# Side-chain swaps in an antibody Fv against a Pseudomonas HPt domain-containing protein

Target sequence: MVTRVFSNQVPVLKLAPSPPPPLVEAPACCAGAIAWPTRARLIDIFGSDEMVNRALASLMDEAREDNALLDLAQARADASLVVERLHRLVGSLAFVGGVDLERRAEQLIARVQARGVVANMPQLQVFQRNLRVYIAYLSRL

Starting Fv: VH: QVQLQQPGAELVMPGASVKLSCKASGYTFTDFDMHWVKQRPGEGLEWIGEIDTENGFTNDNQKFKGKATLTVDKSSSTAYMQLSSLTSEDSAVYYCARDISSPRDGAAIDYWGQGTSVTVSS VL: DIQMTQSPSSLSASLGGKVTITCKASQDINKNLAWYQHKPGKGPRLLIHYASKLAPGIPSRFSGSGSGRDYSFSISNLEPVDIATYYCLQLGYPLTFGAGTKLELK

The predicted pose of the binder on its target:
């Protein structure tokens, strides 16, 4: 069992850290007027604080898994797996009001089916980055 | 109403460059990618490339490598194609066209400009 | 690159008749194919997308079919306004057009 303790847990590693920023603080990357949900709106949708907490936890877990599988699918140029994972994300994003990400995922499904993974890889990576920013936003609600 | 406005004609000198414009209206420019297509007189249609209007990424036909450069200006909703080192073989009509790929429609190019006729003078 | 072989290169047909144009791809394109009408001085007009889906505003006398490598496009009840050149386009990378079919009326 090889645990990459040095790659994941090394305190010195945290020197990196602070990522370059990303985009986490990048309203500019999302300057397309994305109206991200408030907690109050999610309570209106799901009915209670407890239901919002459950929905967000489930969505974030599923989205992180799908995003990791998108990385794998891209490494393999596996168009079917990319399309499958994007379909799951469309369902998840529609459920919690991620309208702009949902729309982009739908476009990418059609584009990958027609033009393959390699021709769409930059757009897939931007989508994945924006998804991570959205998940980070949801985690702070 | 979706419109893609292109200048009707450009007359240019051999060896020069020209920058063709395609101004979009009637929709959100950055929601859809843009294609460019060439048609020489009496010939068929030939794909030059596509550009991601939000991010600027391109996929280019290798045949036009070094000849055509695609760019966008998001603030004016305008796509551009620069043709360099012009020769008589570049005399053609050049179209811009909107990519509307979606789950409902599949991969599709739905709206086209009227084309810009480029004439490289002798 | 995917080569699109469009046949025939020209057609002559009577008003009210039916014509069929074919495109064969050099490999499976999974219905990622569109049909366009092109008249001089105008931009191409989308007729059919995803092999068989009628574009908005296009009359039902236009139709498309096919799968894999083999695709067909038909116009029934021909009208004078149908005089044009017709192209197939496969939408894989890089995008490639058929050579075109010029339709004339007898």
């Amino acid at each position: 069992m090889v645990t990459r303790v040095f790659s994941n847990q090394v305190p010195v590693l945290k020197l990196a850290p602070s990522p370059p920023p990303p985009l986490v603080e990048a309203p500019a990357c999302c300057a397309g007027a994305i109206a991200w949900p408030t907690r109050a709106r999610l309570i209106d949708i799901f009915g209670s604080d407890e239901m919002v907490n459950r929905a967000l936890a489930s969505l974030m877990d599923e989205a992180r898994e799908d995003n990791a599988l998108l990385d794998l699918a891209q490494a393999r140029a596996d168009a079917s797996l990319v399309v499958e994972r994007l379909h799951r994300l469309v369902g998840s994003l529609a459920f919690v009001g991620g309208v702009d990400l949902e729309r982009r995922a739908e476009q990418l499904i059609a584009r990958v089916q027609a033009r393959g993974v390699v021709a769409n890889m930059p757009q897939l990576q931007v989508f994945q980055r924006n998804l991570r920013v959205y998940i980070a936003y949801l985690s702070r609600l | 109403q979706v419109q893609l406005q292109q200048p009707g004609a450009e007359l240019v000198m051999p060896g020069a460059s020209v920058k063709l414009s395609c101004k979009a209206s009637g929709y959100t420019f950055t929601d859809f990618d843009m294609h460019w297509v060439k048609q020489r007189p009496g010939e068929g249609l030939e794909w030059i490339g596509e550009i991601d209007t939000e991010n600027g990424f391109t996929n280019d036909n290798q045949k036009f490598k070094g000849k055509a450069t695609l760019t966008v200006d998001k603030s004016s909703s305008t796509a551009y194609m620069q043709l360099s080192s012009l020769t008589s073989e570049d005399s053609a009509v050049y179209y811009c066209a909107r990519d509307i790929s979606s789950p409902r429609d599949g991969a599709a190019i739905d709206y086209w400009g009227q084309g810009t006729s480029v004439t490289v003078s002798s | 690159d995917i080569q699109m072989t469009q046949s025939p290169s020209s057609l002559s047909a009577s008003l009210g008749g039916k014509v069929t144009i074919t495109c064969k791809a050099s490999q499976d394109i999974n219905k990622n194919l569109a049909w366009y009408q092109h008249k001089p001085g105008k931009g191409p007009r989308l007729l059919i997308h995803y092999a068989s889906k009628l574009a908005p505003g296009i009359p039902s006398r236009f139709s498309g079919s096919g799968s894999g490598r083999d695709y067909s496009f038909s116009i029934s009840n021909l009208e004078p306004v149908d005089i044009a050149t017709y192209y197939c386009l496969q939408l894989g990378y890089p995008l490639t057009f058929g050579a075109g079919t010029k339709l004339e009326l007898k």

The site on this Pseudomonas HPt domain-containing protein was a mostly helical surface rich in arginine. R103, R104, R111 and R115 faced acidic VH residues in the starting design, while A114, A119, P122 and V126 offered nonpolar surface.

Binder residues carry VH or VL below, and unprefixed residues belong to the target. Numbering is sequential along each chain. All structures and binding effects here are computed predictions and should not be taken as experimental findings.

## Variant 1: VH F32W, VH D33N and VL L95M

VH F32 grazed Q107, VH D33 formed a salt bridge with R111, and VL L95 rested against R115. Once the three swaps were introduced, the predicted interaction weakened sharply. No reliable pose emerged. Losing the charge facing R111 was a plausible cause, but the swaps were not separated.

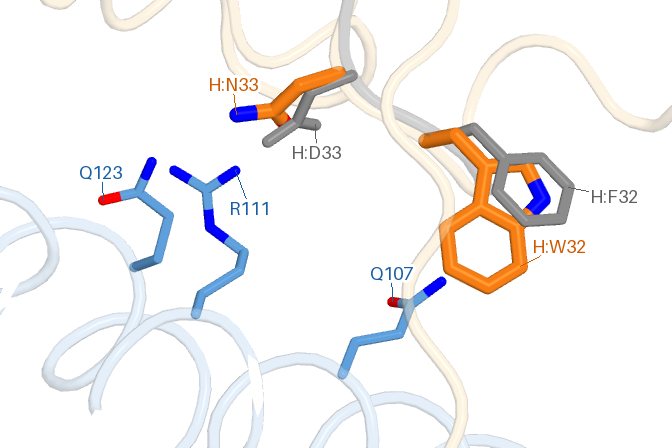
VH D33N and VH F32W overlaid on the earlier pose near Q107, R111 and Q123, with old side chains gray, new ones orange and target residues blue. These views use one predicted model apiece and draw its polar contacts as dashes; the text goes by what most predictions agree on, which may be fewer bonds.

## Variant 2: VL Y93L and VL L95K

Both original residues lay against R115, and VL Y93 also met A119. The pair of swaps greatly decreased predicted affinity. The complex could not be modelled with confidence. A lysine beside R115 may have been repelled, and losing the aromatic ring may have cost packing.

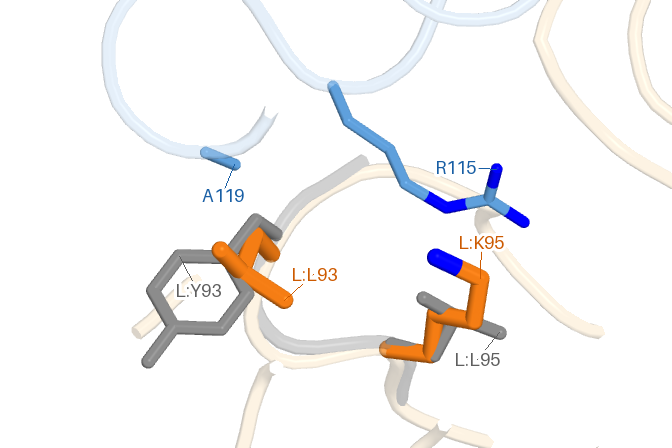
VL Y93L and VL L95K overlaid on the earlier pose, with R115 and A119.

## Variant 3: VH D33L

This swap replaced only the aspartate paired with R111. It rendered the binder far less potent in the prediction. Again the pose was uncertain. Leucine cannot balance an arginine's charge, so the result suggested that this salt bridge mattered.

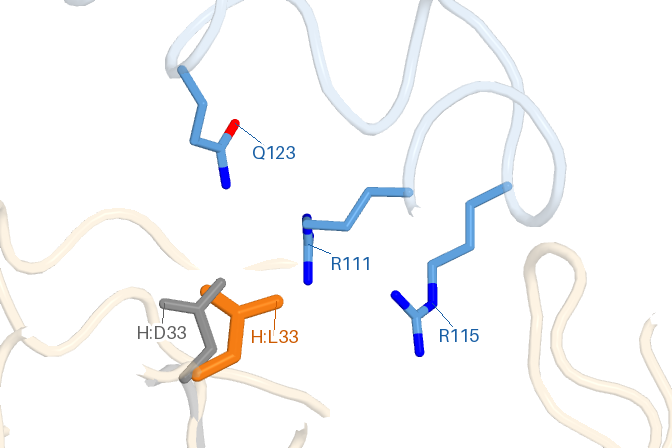
VH D33L overlaid on the earlier pose, with R111, R115 and Q123.

## Variant 4: VH S102N

VH S102, in CDR-H3, only brushed E106 and A110. For this variant, predicted affinity fell relative to the running best. The asparagine stayed just as peripheral. VH P103 gained contact with I109, but VH D99 lost its salt bridge to R111, which may have been the greater cost.

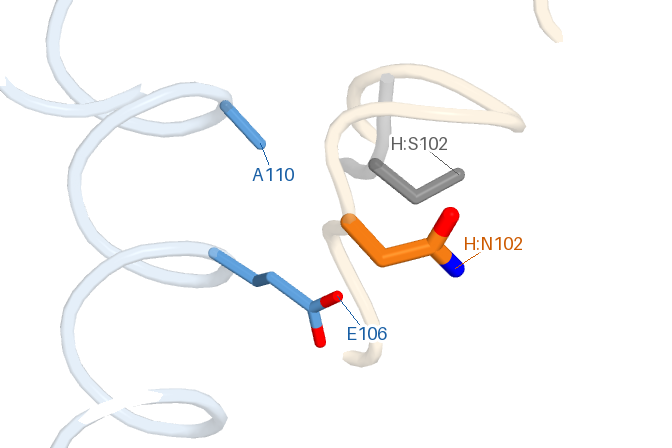
VH S102N beside E106 and A110.

## Variant 5: VH A107P, VL L91A and VL G92D

VH A107 lightly touched A110 and A114, VL L91 made a backbone hydrogen bond to R115, and VL G92 skimmed A114 and R115. With these swaps in place, the binder was predicted to underperform the running best badly. There was no dependable pose to inspect. Adding proline and removing glycine both restrict the backbone, so the CDR3 loops may have been distorted.

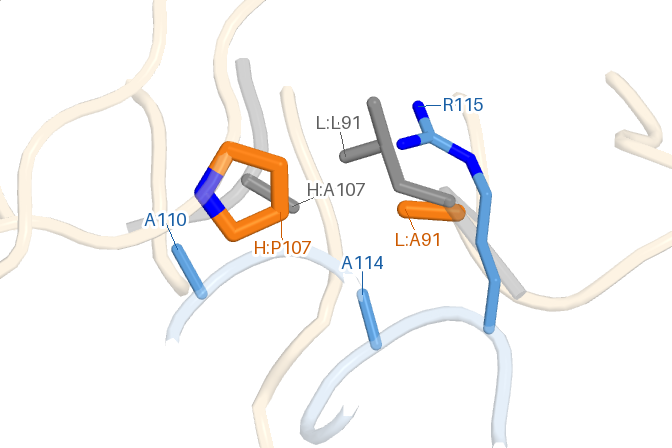
VH A107P and VL L91A overlaid on the earlier pose, with A110, A114 and R115.

## Variant 6: VH S101L

VH S101 sat near Q107, A110, R111 and R115 while hardly engaging them. The computed verdict was beneficial, and this variant replaced the starting design as the running best.

The leucine packed against R111. VH D52 gained packing and a salt bridge there too, and VH H35 hydrogen-bonded to R115. In exchange, VH E50 lost its bridge to R111, VH D31 its packing with R103, and VH N55 its packing with V126. Arginine has a hydrocarbon stem as well as a charged tip, and leucine probably covered surface that serine was too small to reach.

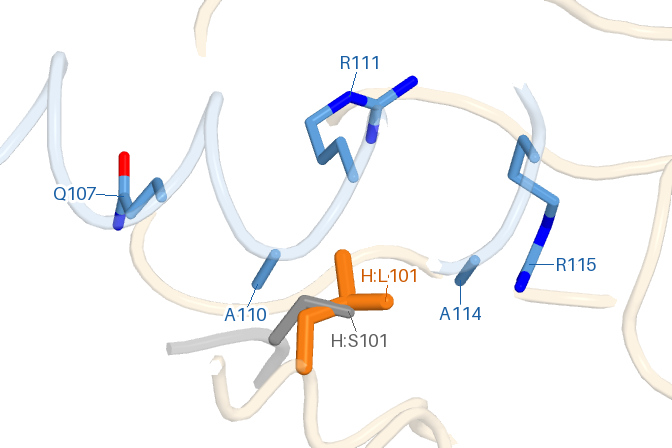
VH S101L among Q107, A110, R111, A114 and R115.

## Variant 7: VH F57I and VL L91N

VH F57 lay across P122, Q123 and V126, while VL L91 held R115 through its backbone. Once both swaps were introduced, the modelled interaction strengthened, and both were carried forward.

VH I57 kept P122 and Q123, and VL N91 kept the backbone bond. Q123 gained packing from VH D52 and a hydrogen bond from VH N55, while VH L101 reached Q107. The smaller isoleucine may have let CDR-H2 settle closer, though neither swap was tested alone.

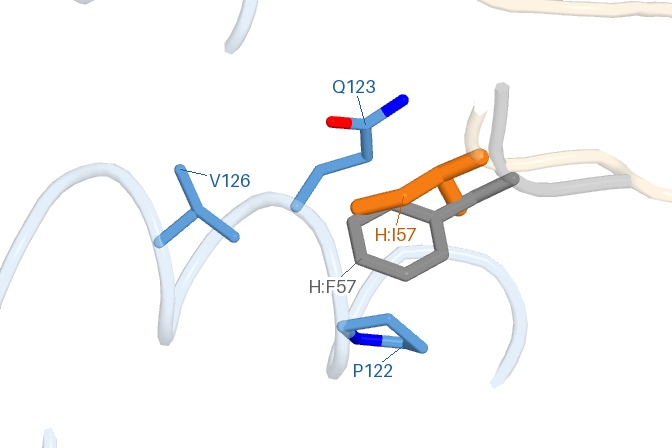
VH F57I with P122, Q123 and V126.

## Variant 8: VH D31F, VH N55L and VH P103L

VH D31 had a salt bridge to R103 and a backbone hydrogen bond to Q107. VH N55 hydrogen-bonded to Q123, and VH P103 leaned on E106. Together the swaps increased predicted affinity, giving a new running best.

VH F31 packed against R103 and kept the backbone bond. VH L55 covered R104, Q123 and V126, and VH L103 spanned E106 and I109. VH E54 picked up salt bridges to R103 and R104, although VH D52 lost its packing with Q123. Broader nonpolar contact, with another acid taking over at R103, likely explained the joint gain.

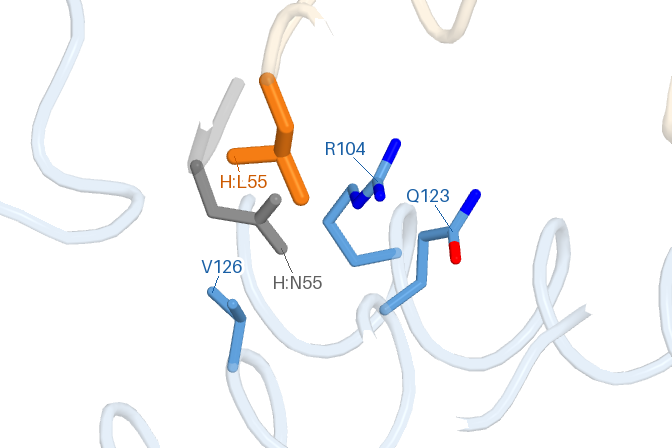
VH N55L with R104, Q123 and V126.

## Variant 9: VH L55D, VH L103P and VL N91L

The two VH leucines made the contacts just described, and VL N91 by now bonded to R115 through both side chain and backbone. For this variant, expected affinity fell.

The pose shifted. VH D55 bridged to R104, but VH E54 lost its own bridge there. VH P103 missed I109, VL L91 kept only the backbone bond, and VL N32 lost packing with A114. A hydrogen bond from VH H35 to R115 apparently did not make up for these losses.

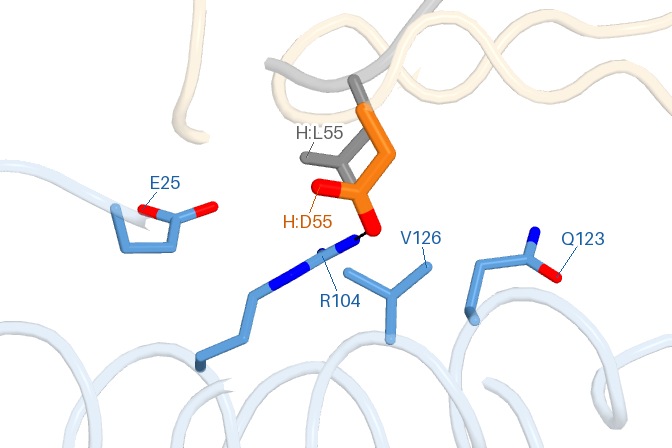
VH L55D with E25, R104, Q123 and V126.

## Variant 10: VH D99H and VL L95I

Both positions engaged R115, VH D99 by a salt bridge and VL L95 by packing. With the swaps in place, the binder was predicted to underperform the running best.

The histidine hydrogen-bonded to R115 and lay against it, but the isoleucine scarcely reached it. VH L103 gained H87, and VL N32 lost packing with A114. The missing charge, the altered branching or both may have loosened the hold on R115.

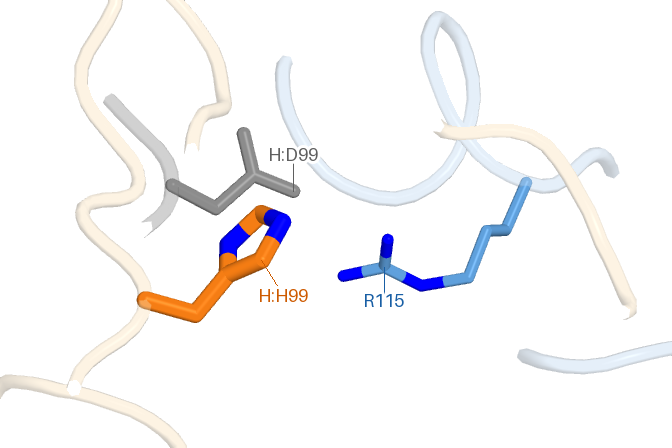
VH D99H beside R115.

## Variant 11: VH D33T, VH S102Y and VH L103G

VH D33 paired with R111, VH S102 grazed A110, and VH L103 covered E106 and I109. The computed verdict on this combination was detrimental.

Threonine offered R111 only a hydrogen bond, tyrosine added no real contact, and glycine merely skimmed I109, A110 and Q113. VH L101 also came away from R111. Weaker charge pairing and thinner packing were both plausible causes.

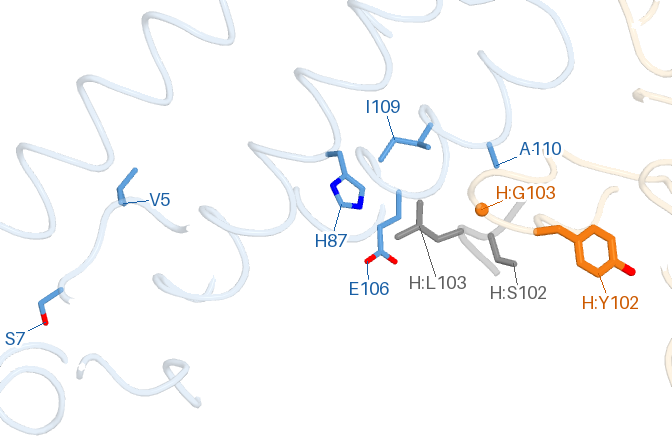
VH L103G and VH S102Y with V5, S7, H87, E106, I109 and A110.

## Variant 12: VH L55N and VH L101V

VH L55 contacted R104, Q123 and V126, and VH L101 contacted Q107, A110 and R111. Once both were replaced, the predicted interaction weakened greatly.

Valine kept the same partners, whereas asparagine only brushed R104 and Q123. That pointed toward lost packing at VH position 55, although the shorter valine could also have fitted less snugly.

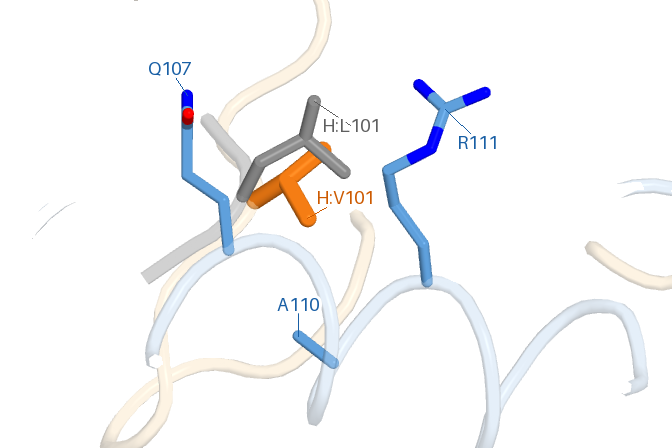
VH L101V with Q107, A110 and R111, the old binder overlaid on the new pose.

## Variant 13: VH E54T, VH L103K and VL N91E

VH E54 bridged R103 and R104, VH L103 lay on E106 and I109, and VL N91 hydrogen-bonded to R115. These swaps decreased the binder's modelled affinity.

Threonine lost the bridges, lysine retained only E106, and glutamate kept only the backbone bond. VL N32 moved from A114 to the backbone of Q113, and VH H35 bonded to R115. Any of the losses could have contributed.

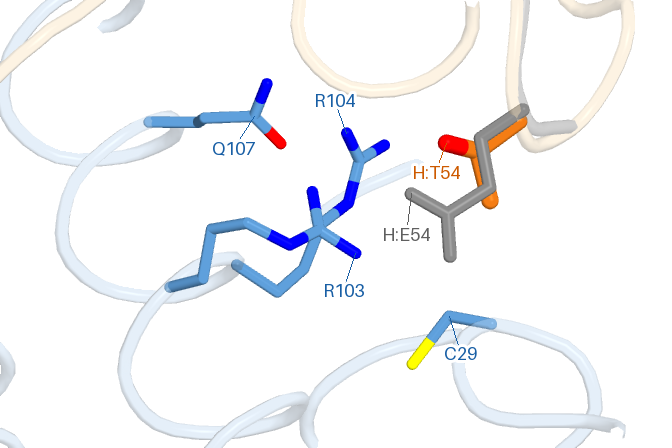
VH E54T with C29, R103, R104 and Q107.

## Variant 14: VL L95R

VL L95 provided a nonpolar surface for R115. Arginine there was predicted to leave the binder far less potent than the running best.

The swap put two positive charges close together. R115 gained contacts with VH D33 and VH E50, but lost the VL N91 backbone bond and the VL Y93 packing. Repulsion probably disturbed its seat against CDR-L3, consistent with the lysine in variant 2.

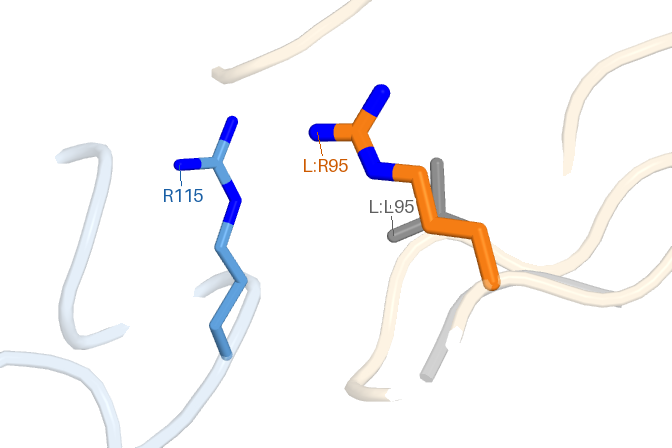
VL L95R beside R115.

## Variant 15: VL N91D

VL N91 held R115 by side-chain and backbone hydrogen bonds. For the aspartate variant, predicted affinity fell steeply.

Only the backbone bond survived, no salt bridge formed, and VL N32 lost its hydrogen bond to the backbone of A114. R115 already had VH E50 and VH D99 as partners, so another acid may have paid the cost of shedding water for little return.

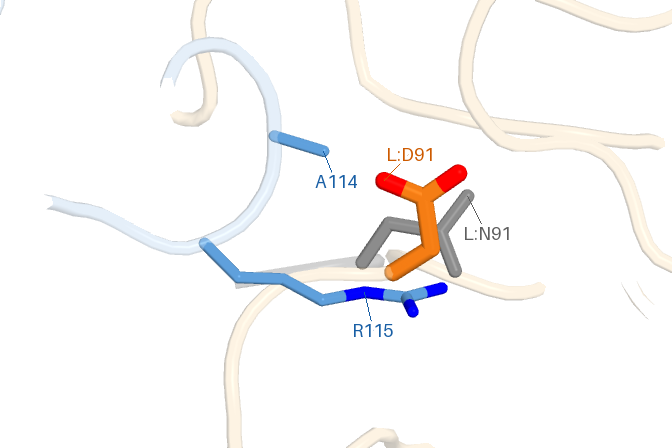
VL N91D with A114 and R115.

## The overall best design

Variant 8 was the overall best, with a confidently modelled interface and far better predicted binding than the start. It carried VH D31F, VH N55L, VH F57I, VH S101L, VH P103L and VL L91N.

Final Fv: VH: QVQLQQPGAELVMPGASVKLSCKASGYTFTFFDMHWVKQRPGEGLEWIGEIDTELGITNDNQKFKGKATLTVDKSSSTAYMQLSSLTSEDSAVYYCARDILSLRDGAAIDYWGQGTSVTVSS VL: DIQMTQSPSSLSASLGGKVTITCKASQDINKNLAWYQHKPGKGPRLLIHYASKLAPGIPSRFSGSGSGRDYSFSISNLEPVDIATYYCLQNGYPLTFGAGTKLELK

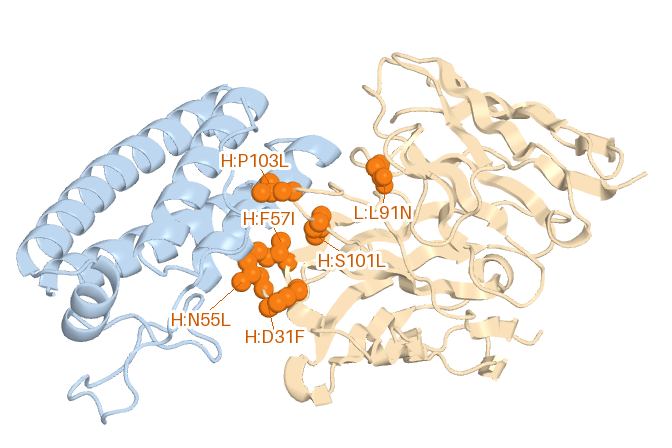
The whole final complex, with the target pale blue, the binder pale orange and side chains that differ from the start as orange spheres.

## What this target wants

The predictions favored acids placed to pair with the arginines: VH D33 with R111, VH D52 with R104 and R111, VH E54 with R103 and R104, and VH E50 and VH D99 with R115.

Around those pairs they favored hydrophobic packing. The cleanest evidence was leucine at VH 101, against R111. VH F31, VH L55, VH I57 and VH L103 extended the coverage, though each arrived with other swaps. On VL, the preferred setting for R115 was neutral, with VL N91 supplying hydrogen bonds and VL Y93 and VL L95 supplying packing.

The predictions argued against removing the acid at VH 33, putting a positive charge at VL 95 or putting an acid at VL 91. Combinations that shortened the interface leucines or made them polar also fared worse. Even on this arginine-rich surface, extra negative charge was no guarantee of better predicted binding.